# Designing a minibinder against a DUF2383 domain-containing protein

The target is a DUF2383 domain-containing protein from Alphaproteobacteria, possibly one domain of it: MSNQSYTPDTAAADALETLHDRTVDVLAGFDTMVEKAEPEFLPLARRFQELHRRQSSEIAALLSVAGRSPGDDGTFMSTVNRAVVSLRAIFDKIDEDVIQQIESGEQNVIDAFDEAIAQPQPPEVATKLSELRQELVRLLEEARAATS

The starting binder has 93 residues: SSEERLERIVEKIDELFADDDPTEDEKAELLKEMLEYLDEDEEAEEDLVEFFEDNGIDPDDLSRLPPDDLAVLVMTILGRYFRFYYRKIRRRQ

This is the structural model for those sequences.
Amino acid sequence: MSNQSYTPDTAAADALETLHDRTVDVLAGFDTMVEKAEPEFLPLARRFQELHRRQSSEIAALLSVAGRSPGDDGTFMSTVNRAVVSLRAIFDKIDEDVIQQIESGEQNVIDAFDEAIAQPQPPEVATKLSELRQELVRLLEEARAATS
Amino acid sequence: SSEERLERIVEKIDELFADDDPTEDEKAELLKEMLEYLDEDEEAEEDLVEFFEDNGIDPDDLSRLPPDDLAVLVMTILGRYFRFYYRKIRRRQ
Repeated sequence: MSNQSYTPDTAAADALETLHDRTVDVLAGFDTMVEKAEPEFLPLARRFQELHRRQSSEIAALLSVAGRSPGDDGTFMSTVNRAVVSLRAIFDKIDEDVIQQIESGEQNVIDAFDEAIAQPQPPEVATKLSELRQELVRLLEEARAATS
Repeated sequence: SSEERLERIVEKIDELFADDDPTEDEKAELLKEMLEYLDEDEEAEEDLVEFFEDNGIDPDDLSRLPPDDLAVLVMTILGRYFRFYYRKIRRRQ
């Protein structure tokens, strides 16, 4: 007999909220990066921006199914991430040399994916989270290879 | 005027640093104003480079910090810089 409903585990839903927050926060940094990137780097910066825009929306949908409201994108940490990119742009060009810094910042998102996947998520949610995580990892691998 | 805007930013910095528990909105708004000023004032951007060098601040370290430490560092560095820069500009009067 199948059960049509379930109550999301509190820790699992909290981990989804954290993941959404981390995604929105890095997206703010990529918004600024797209504004300031050198022409040769801009297409790659846009790929990260577009990925995180889509993923933040998909994670928001998972939160809604779990009975949670997604946070808005006005957190202090979003502004801090914009500041970090803006400060970096003053000292160096926003070009392929920033890939290591992107990898460091994205580790917070990967850690949030791993925490959410470790919680008792519905199987469909766990599968979706794993797919989203892999997309981010693949983009980082492509970015690293492109800058050789 | 640019100097009047800078003075208002420094006044907000002083108020925030004296506050035991500023809200995240207050911090975000101040940080946004500081970034906008830097984007519009070329001399302030150029002097920021010297300020980092004089204070031993490596901008590459910004990407290595945990989020909470990064937020504290960014606000502290920019707050101290704007006070320094305002004093420099005022002395030209």

The site is largely helical. Binder helices 2 and 5 cover the target's F76, V80 and A83, while helices 3 and 4 meet its I90 and F91, beside the charged R88. All structures and binding changes here are computed, and none was checked by experiment.

Each variant substitutes binder residues in the parent, the best design so far.

## Variant 1: L30V/P59V

Problem: What happens with valines in helices 2 and 4?

Solution: Predicted binding is improved, and this becomes the parent. P59 touched only the target's F91, whereas V59 also reaches L87, plausibly covering more of that hydrophobic patch. Position 30 has no lasting target contact either way, though its effect cannot be separated.

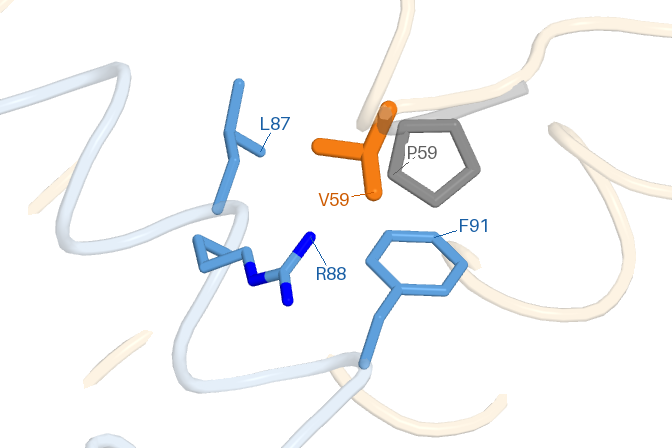
P59V near target L87, R88 and F91, with the old side chain gray, the new one orange and target residues blue. Only one of the repeated predictions is pictured each time, with dashes for its possible hydrogen bonds; only those that persist from model to model count as bonds in the text.

## Variant 2: K27M/K32S

Problem: How does helix 2 fare without two of its lysines?

Solution: The variant ranks higher and is carried forward. M27 keeps the lysine's contact with target F76, and an uncharged chain may suit that ring better. Position 32 stays marginal. Elsewhere, binder L31 gains target F76, L48 gains I90, and D58 forms a salt bridge with K93.

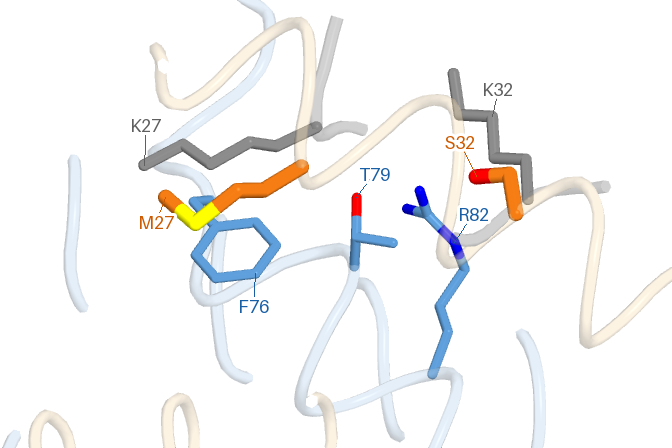
K27M/K32S with target F76, T79 and R82.

## Variant 3: A28H/S63M

Problem: Is there room for larger residues in helices 2 and 4?

Solution: The pair brings a large predicted loss. H28 adds a hydrogen bond to target T79, but M63, while reaching target V84, gives up the serine's hydrogen bonds to R88 and Q101. Those bonds, and the vanished salt bridge from binder D58, may outweigh the additions.

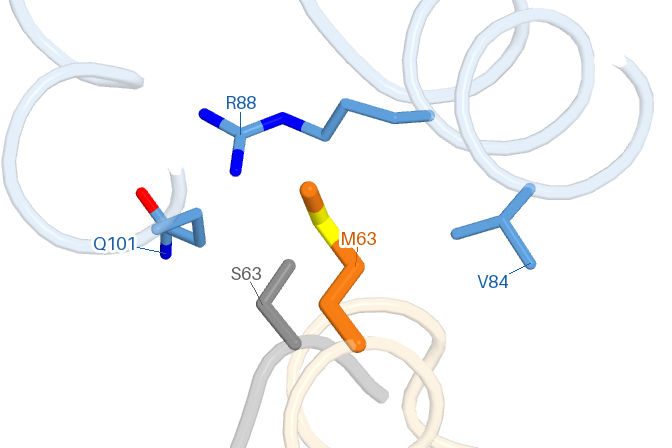
S63M with target V84, R88 and Q101.

## Variant 4: D58Q/S63G

Problem: What follows from neutralizing a loop aspartate and removing a helix 4 side chain?

Solution: Predicted affinity is lower. Q58 loses the salt bridge to target K93, and G63, lacking a hydroxyl, loses the hydrogen bonds to target R88 and Q101. Either could be responsible.

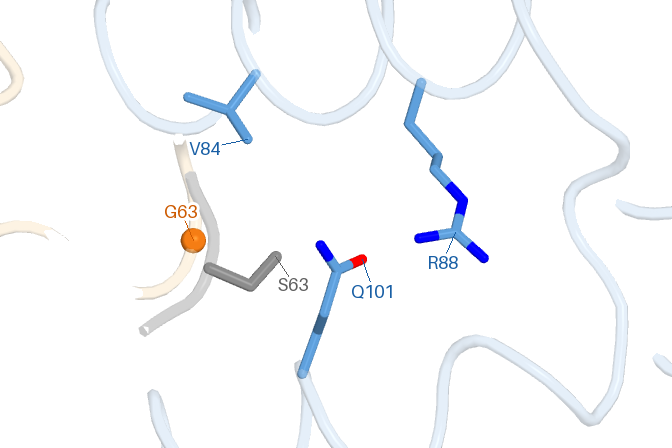
S63G with target V84, R88 and Q101.

## Variant 5: E45Q/F52L

Problem: Does helix 3 prefer an amide and a leucine?

Solution: This variant ranks lower. Q45 touches target I90 as the glutamate did. F52 spanned target L87 and F91, but L52 reaches only F91, suggesting that the larger ring fills this patch better.

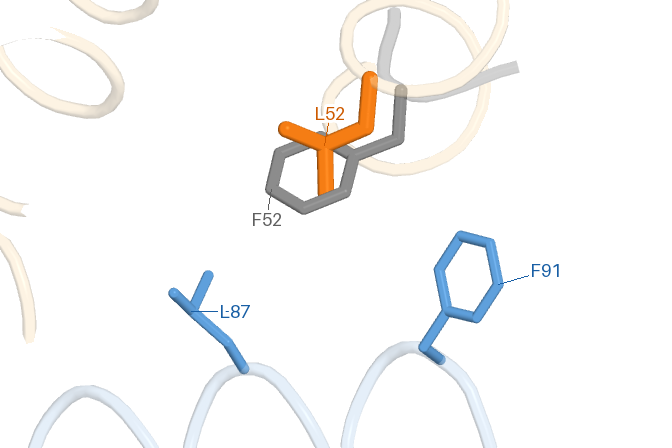
F52L with target L87 and F91.

## Variant 6: A28K/S32A

Problem: What do lysine and alanine bring to helix 2?

Solution: They yield a predicted gain and a new parent. Like the alanine it replaces, K28 lies against target F76, but its long chain also delivers an amine to the backbone of target D73 and G74. These hydrogen bonds are the likelier cause, since position 32 only grazes the target.

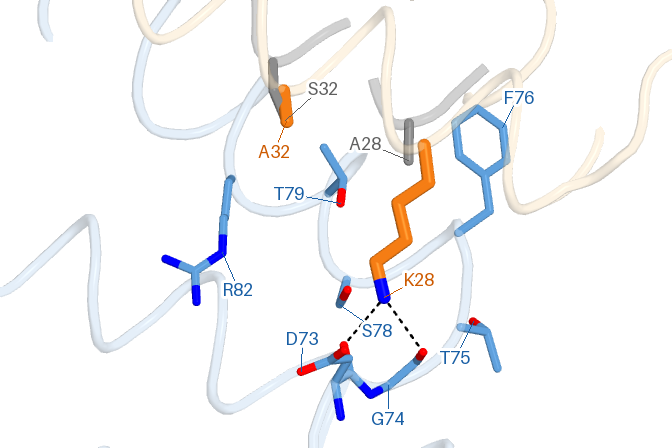
A28K/S32A with target D73, G74, F76, T79 and R82.

## Variant 7: E24D/S63A

Problem: How does trimming a side chain in each of helices 2 and 4 play out?

Solution: Predicted binding is sharply reduced. D24 retains the contact with target F76. A63 still touches target Q101 but cannot hydrogen-bond to it or R88, which again points toward the serine's hydroxyl. Binder K28 also loses its bond to target D73.

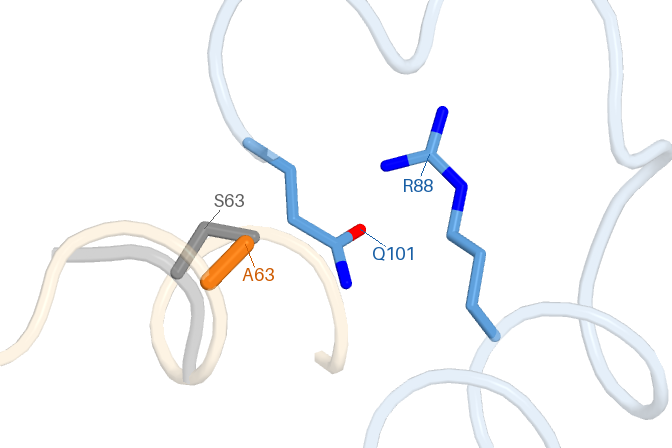
S63A with target R88 and Q101.

## Variant 8: L35I/V49K

Problem: What of a leucine isomer in helix 2 and a positive charge in helix 3?

Solution: The combination is predicted to be strongly deleterious. I35 keeps target A83 but loses R82. K49 adds target I90 to the valine's contact with F91, yet placing a charge against these hydrophobic residues may be costly.

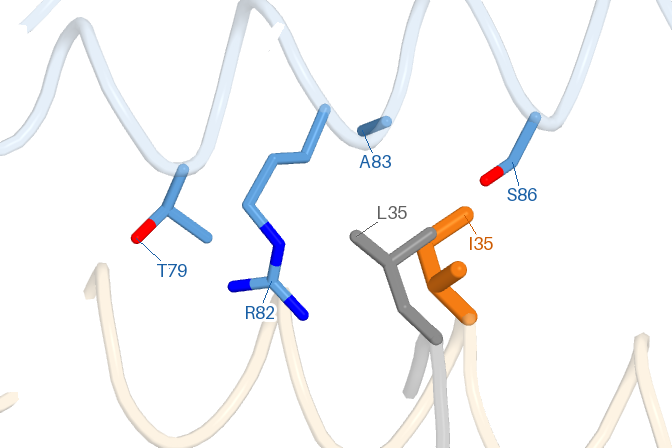
L35I with target T79, R82, A83 and S86.

## Variant 9: K28Y/D60V

Problem: Can uncharged residues replace charges in helices 2 and 4?

Solution: The variant ranks far lower. Y28 rests against target F76 and T79 without the lysine's backbone hydrogen bonds. V60 forfeits salt bridges to target R88 and K93. A new bridge from binder R64 to target D97 apparently cannot compensate.

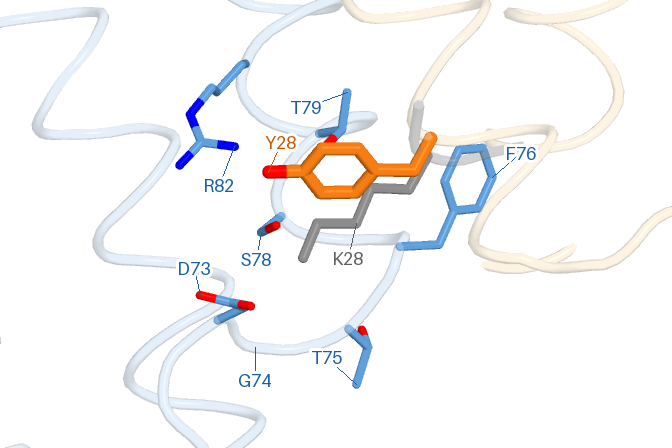
K28Y with target D73, G74, F76 and T79.

## Variant 10: L31M/V49I

Problem: Do hydrophobic swaps in helices 2 and 3 matter?

Solution: Here they produce a predicted loss. L31 touched target F76, T79, V80 and A83, while M31 keeps only T79 and A83. Binder K28 also loses both backbone bonds. I49 gains target I90, seemingly too little in exchange.

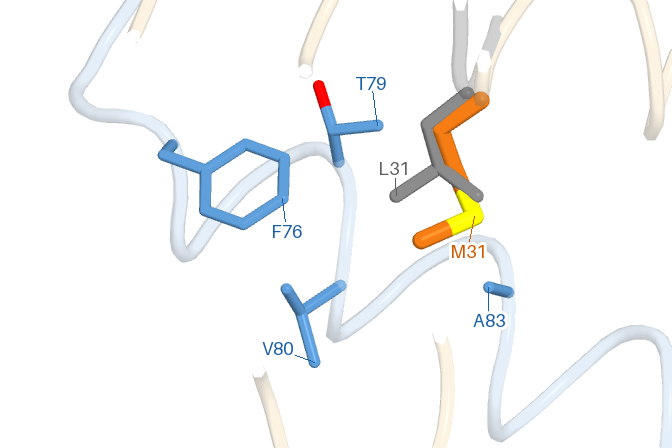
L31M with target F76, T79, V80 and A83.

## Variant 11: P67Y/A71G

Problem: How does helix 5 respond to one larger and one smaller residue?

Solution: Predicted affinity is higher, making this the parent. P67 touched only target M77. Y67 also reaches G105 and N108 and hydrogen-bonds to N81, so both ring and hydroxyl find partners. G71 loosens the alanine's contact with target F76, making tyrosine the more plausible contributor.

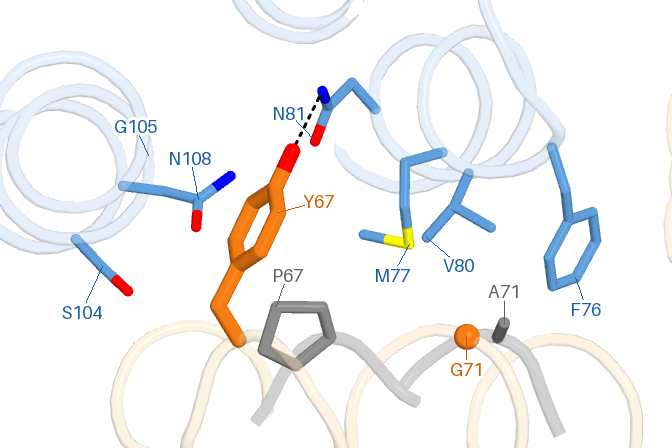
P67Y/A71G with target F76, M77, N81, G105 and N108.

## Variant 12: L31I/S63T

Problem: What does branching close to the backbone do in helices 2 and 4?

Solution: Predicted binding is reduced. I31 loses target V80 and A83. T63 retains a hydroxyl but touches target R88 without the serine's hydrogen bond, and binder K28's backbone bonds disappear. Exact shape seems to matter even among similar residues.

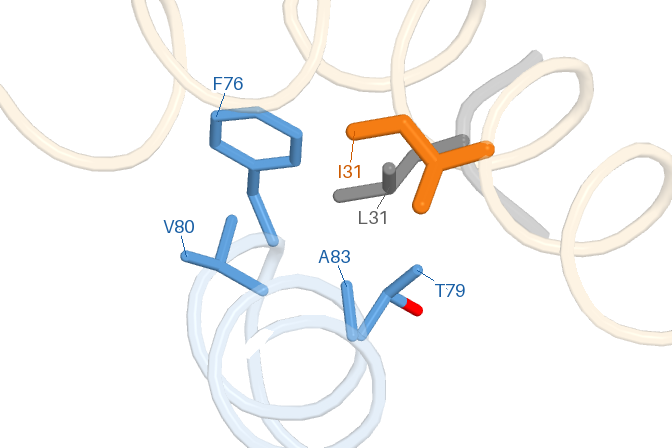
L31I with target F76, T79, V80 and A83.

## Variant 13: Y67L/M75V

Problem: How do smaller aliphatic residues fare in helix 5?

Solution: The design ranks below its parent. L67 holds none of the tyrosine's contacts, including the bond to target N81. V75 still meets target F76 as methionine did, so position 67 is the likelier source.

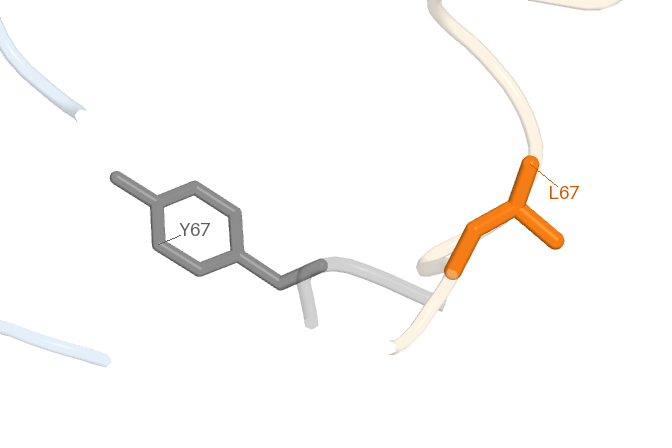
Y67L, with the old binder overlaid on the new pose and no target residue near enough to draw.

## Variant 14: L35Y/Y67H

Problem: What happens with tyrosine in helix 2 and histidine in helix 5?

Solution: Predicted affinity is much lower. Y35 adds target T79 to the leucine's contacts, but H67 keeps only target M77, perhaps being too short to bond with N81. Binder L48 also loses target L87 and F91.

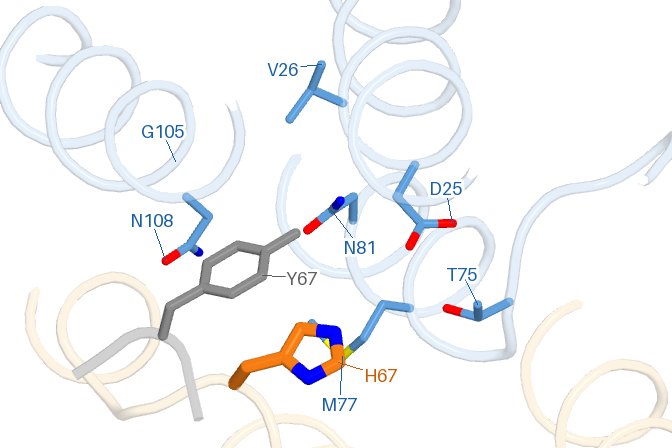
Y67H with target M77, N81, G105 and N108.

## Variant 15: R64F/Y67L

Problem: Does phenylalanine in helix 4 work alongside leucine in helix 5?

Solution: The result is a large predicted loss. R64 merely brushed target Q100, whereas F64 contacts a broad patch including V84, V85 and R88. However, L67 touches target R22 and N108 without bonding to N81, and binder L48 and D58 lose contacts. The ring may gain its contacts by displacing the binder.

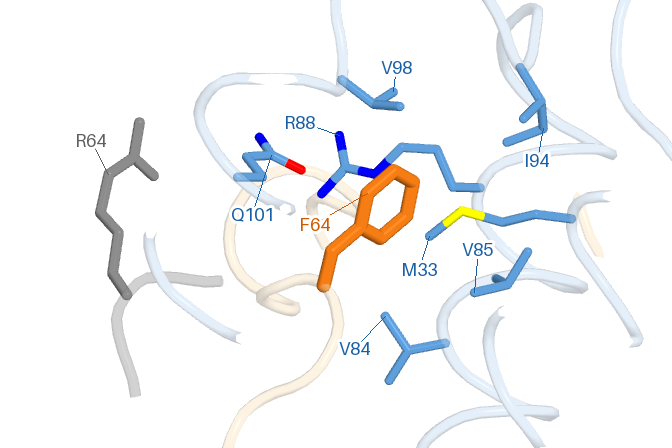
R64F near target M33, V84, V85, R88 and Q101, with the old binder overlaid on the new pose.

## Variant 16: K28S/S63A

Problem: What comes of smaller residues at positions 28 and 63?

Solution: The variant ranks far lower. S28 no longer reaches the backbone of target D73 and G74, and A63 cannot bond to target R88. Losing polar anchors on both sides of the site probably explains this.

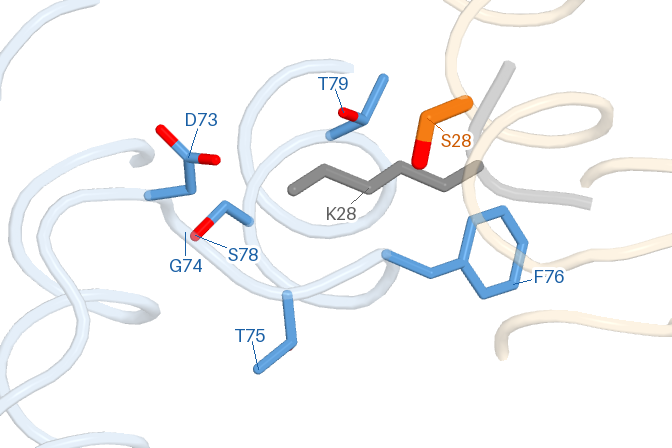
K28S with target D73, G74, T75 and F76.

## The resulting design

Variant 11 is the overall best, ranking far above the start with a confidently predicted interface. It carries K27M, A28K, L30V, K32A, P59V, P67Y and A71G.

Its sequence is: SSEERLERIVEKIDELFADDDPTEDEMKEVLAEMLEYLDEDEEAEEDLVEFFEDNGIDVDDLSRLPYDDLGVLVMTILGRYFRFYYRKIRRRQ

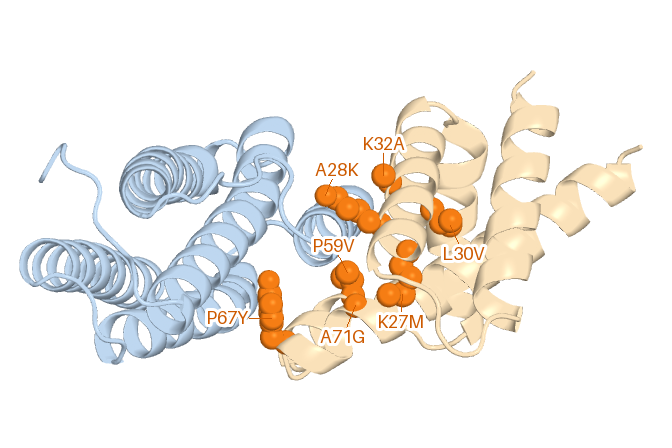
The final complex, with the target pale blue, the binder pale orange and side chains that differ from the start as orange spheres.

## What this target wants

Because substitutions came in pairs, individual preferences are inferences. The predictions favor covering two hydrophobic patches. Binder M27, L31 and L35 suit the target's stretch from F76 to A83, with leucine's shape preferred at 31. Binder L48, V49, F52 and V59 suit the patch around target L87 and F91.

Around these, the predictions favor well-placed polar groups: lysine at 28 for the target's D73 and G74 backbone, serine at 63 for R88, tyrosine at 67 for N81, and aspartates at 58 and 60 for K93 and R88. They argue against a charge at 49, a smaller residue at 52, and trading any of these polar anchors for extra hydrophobic contact.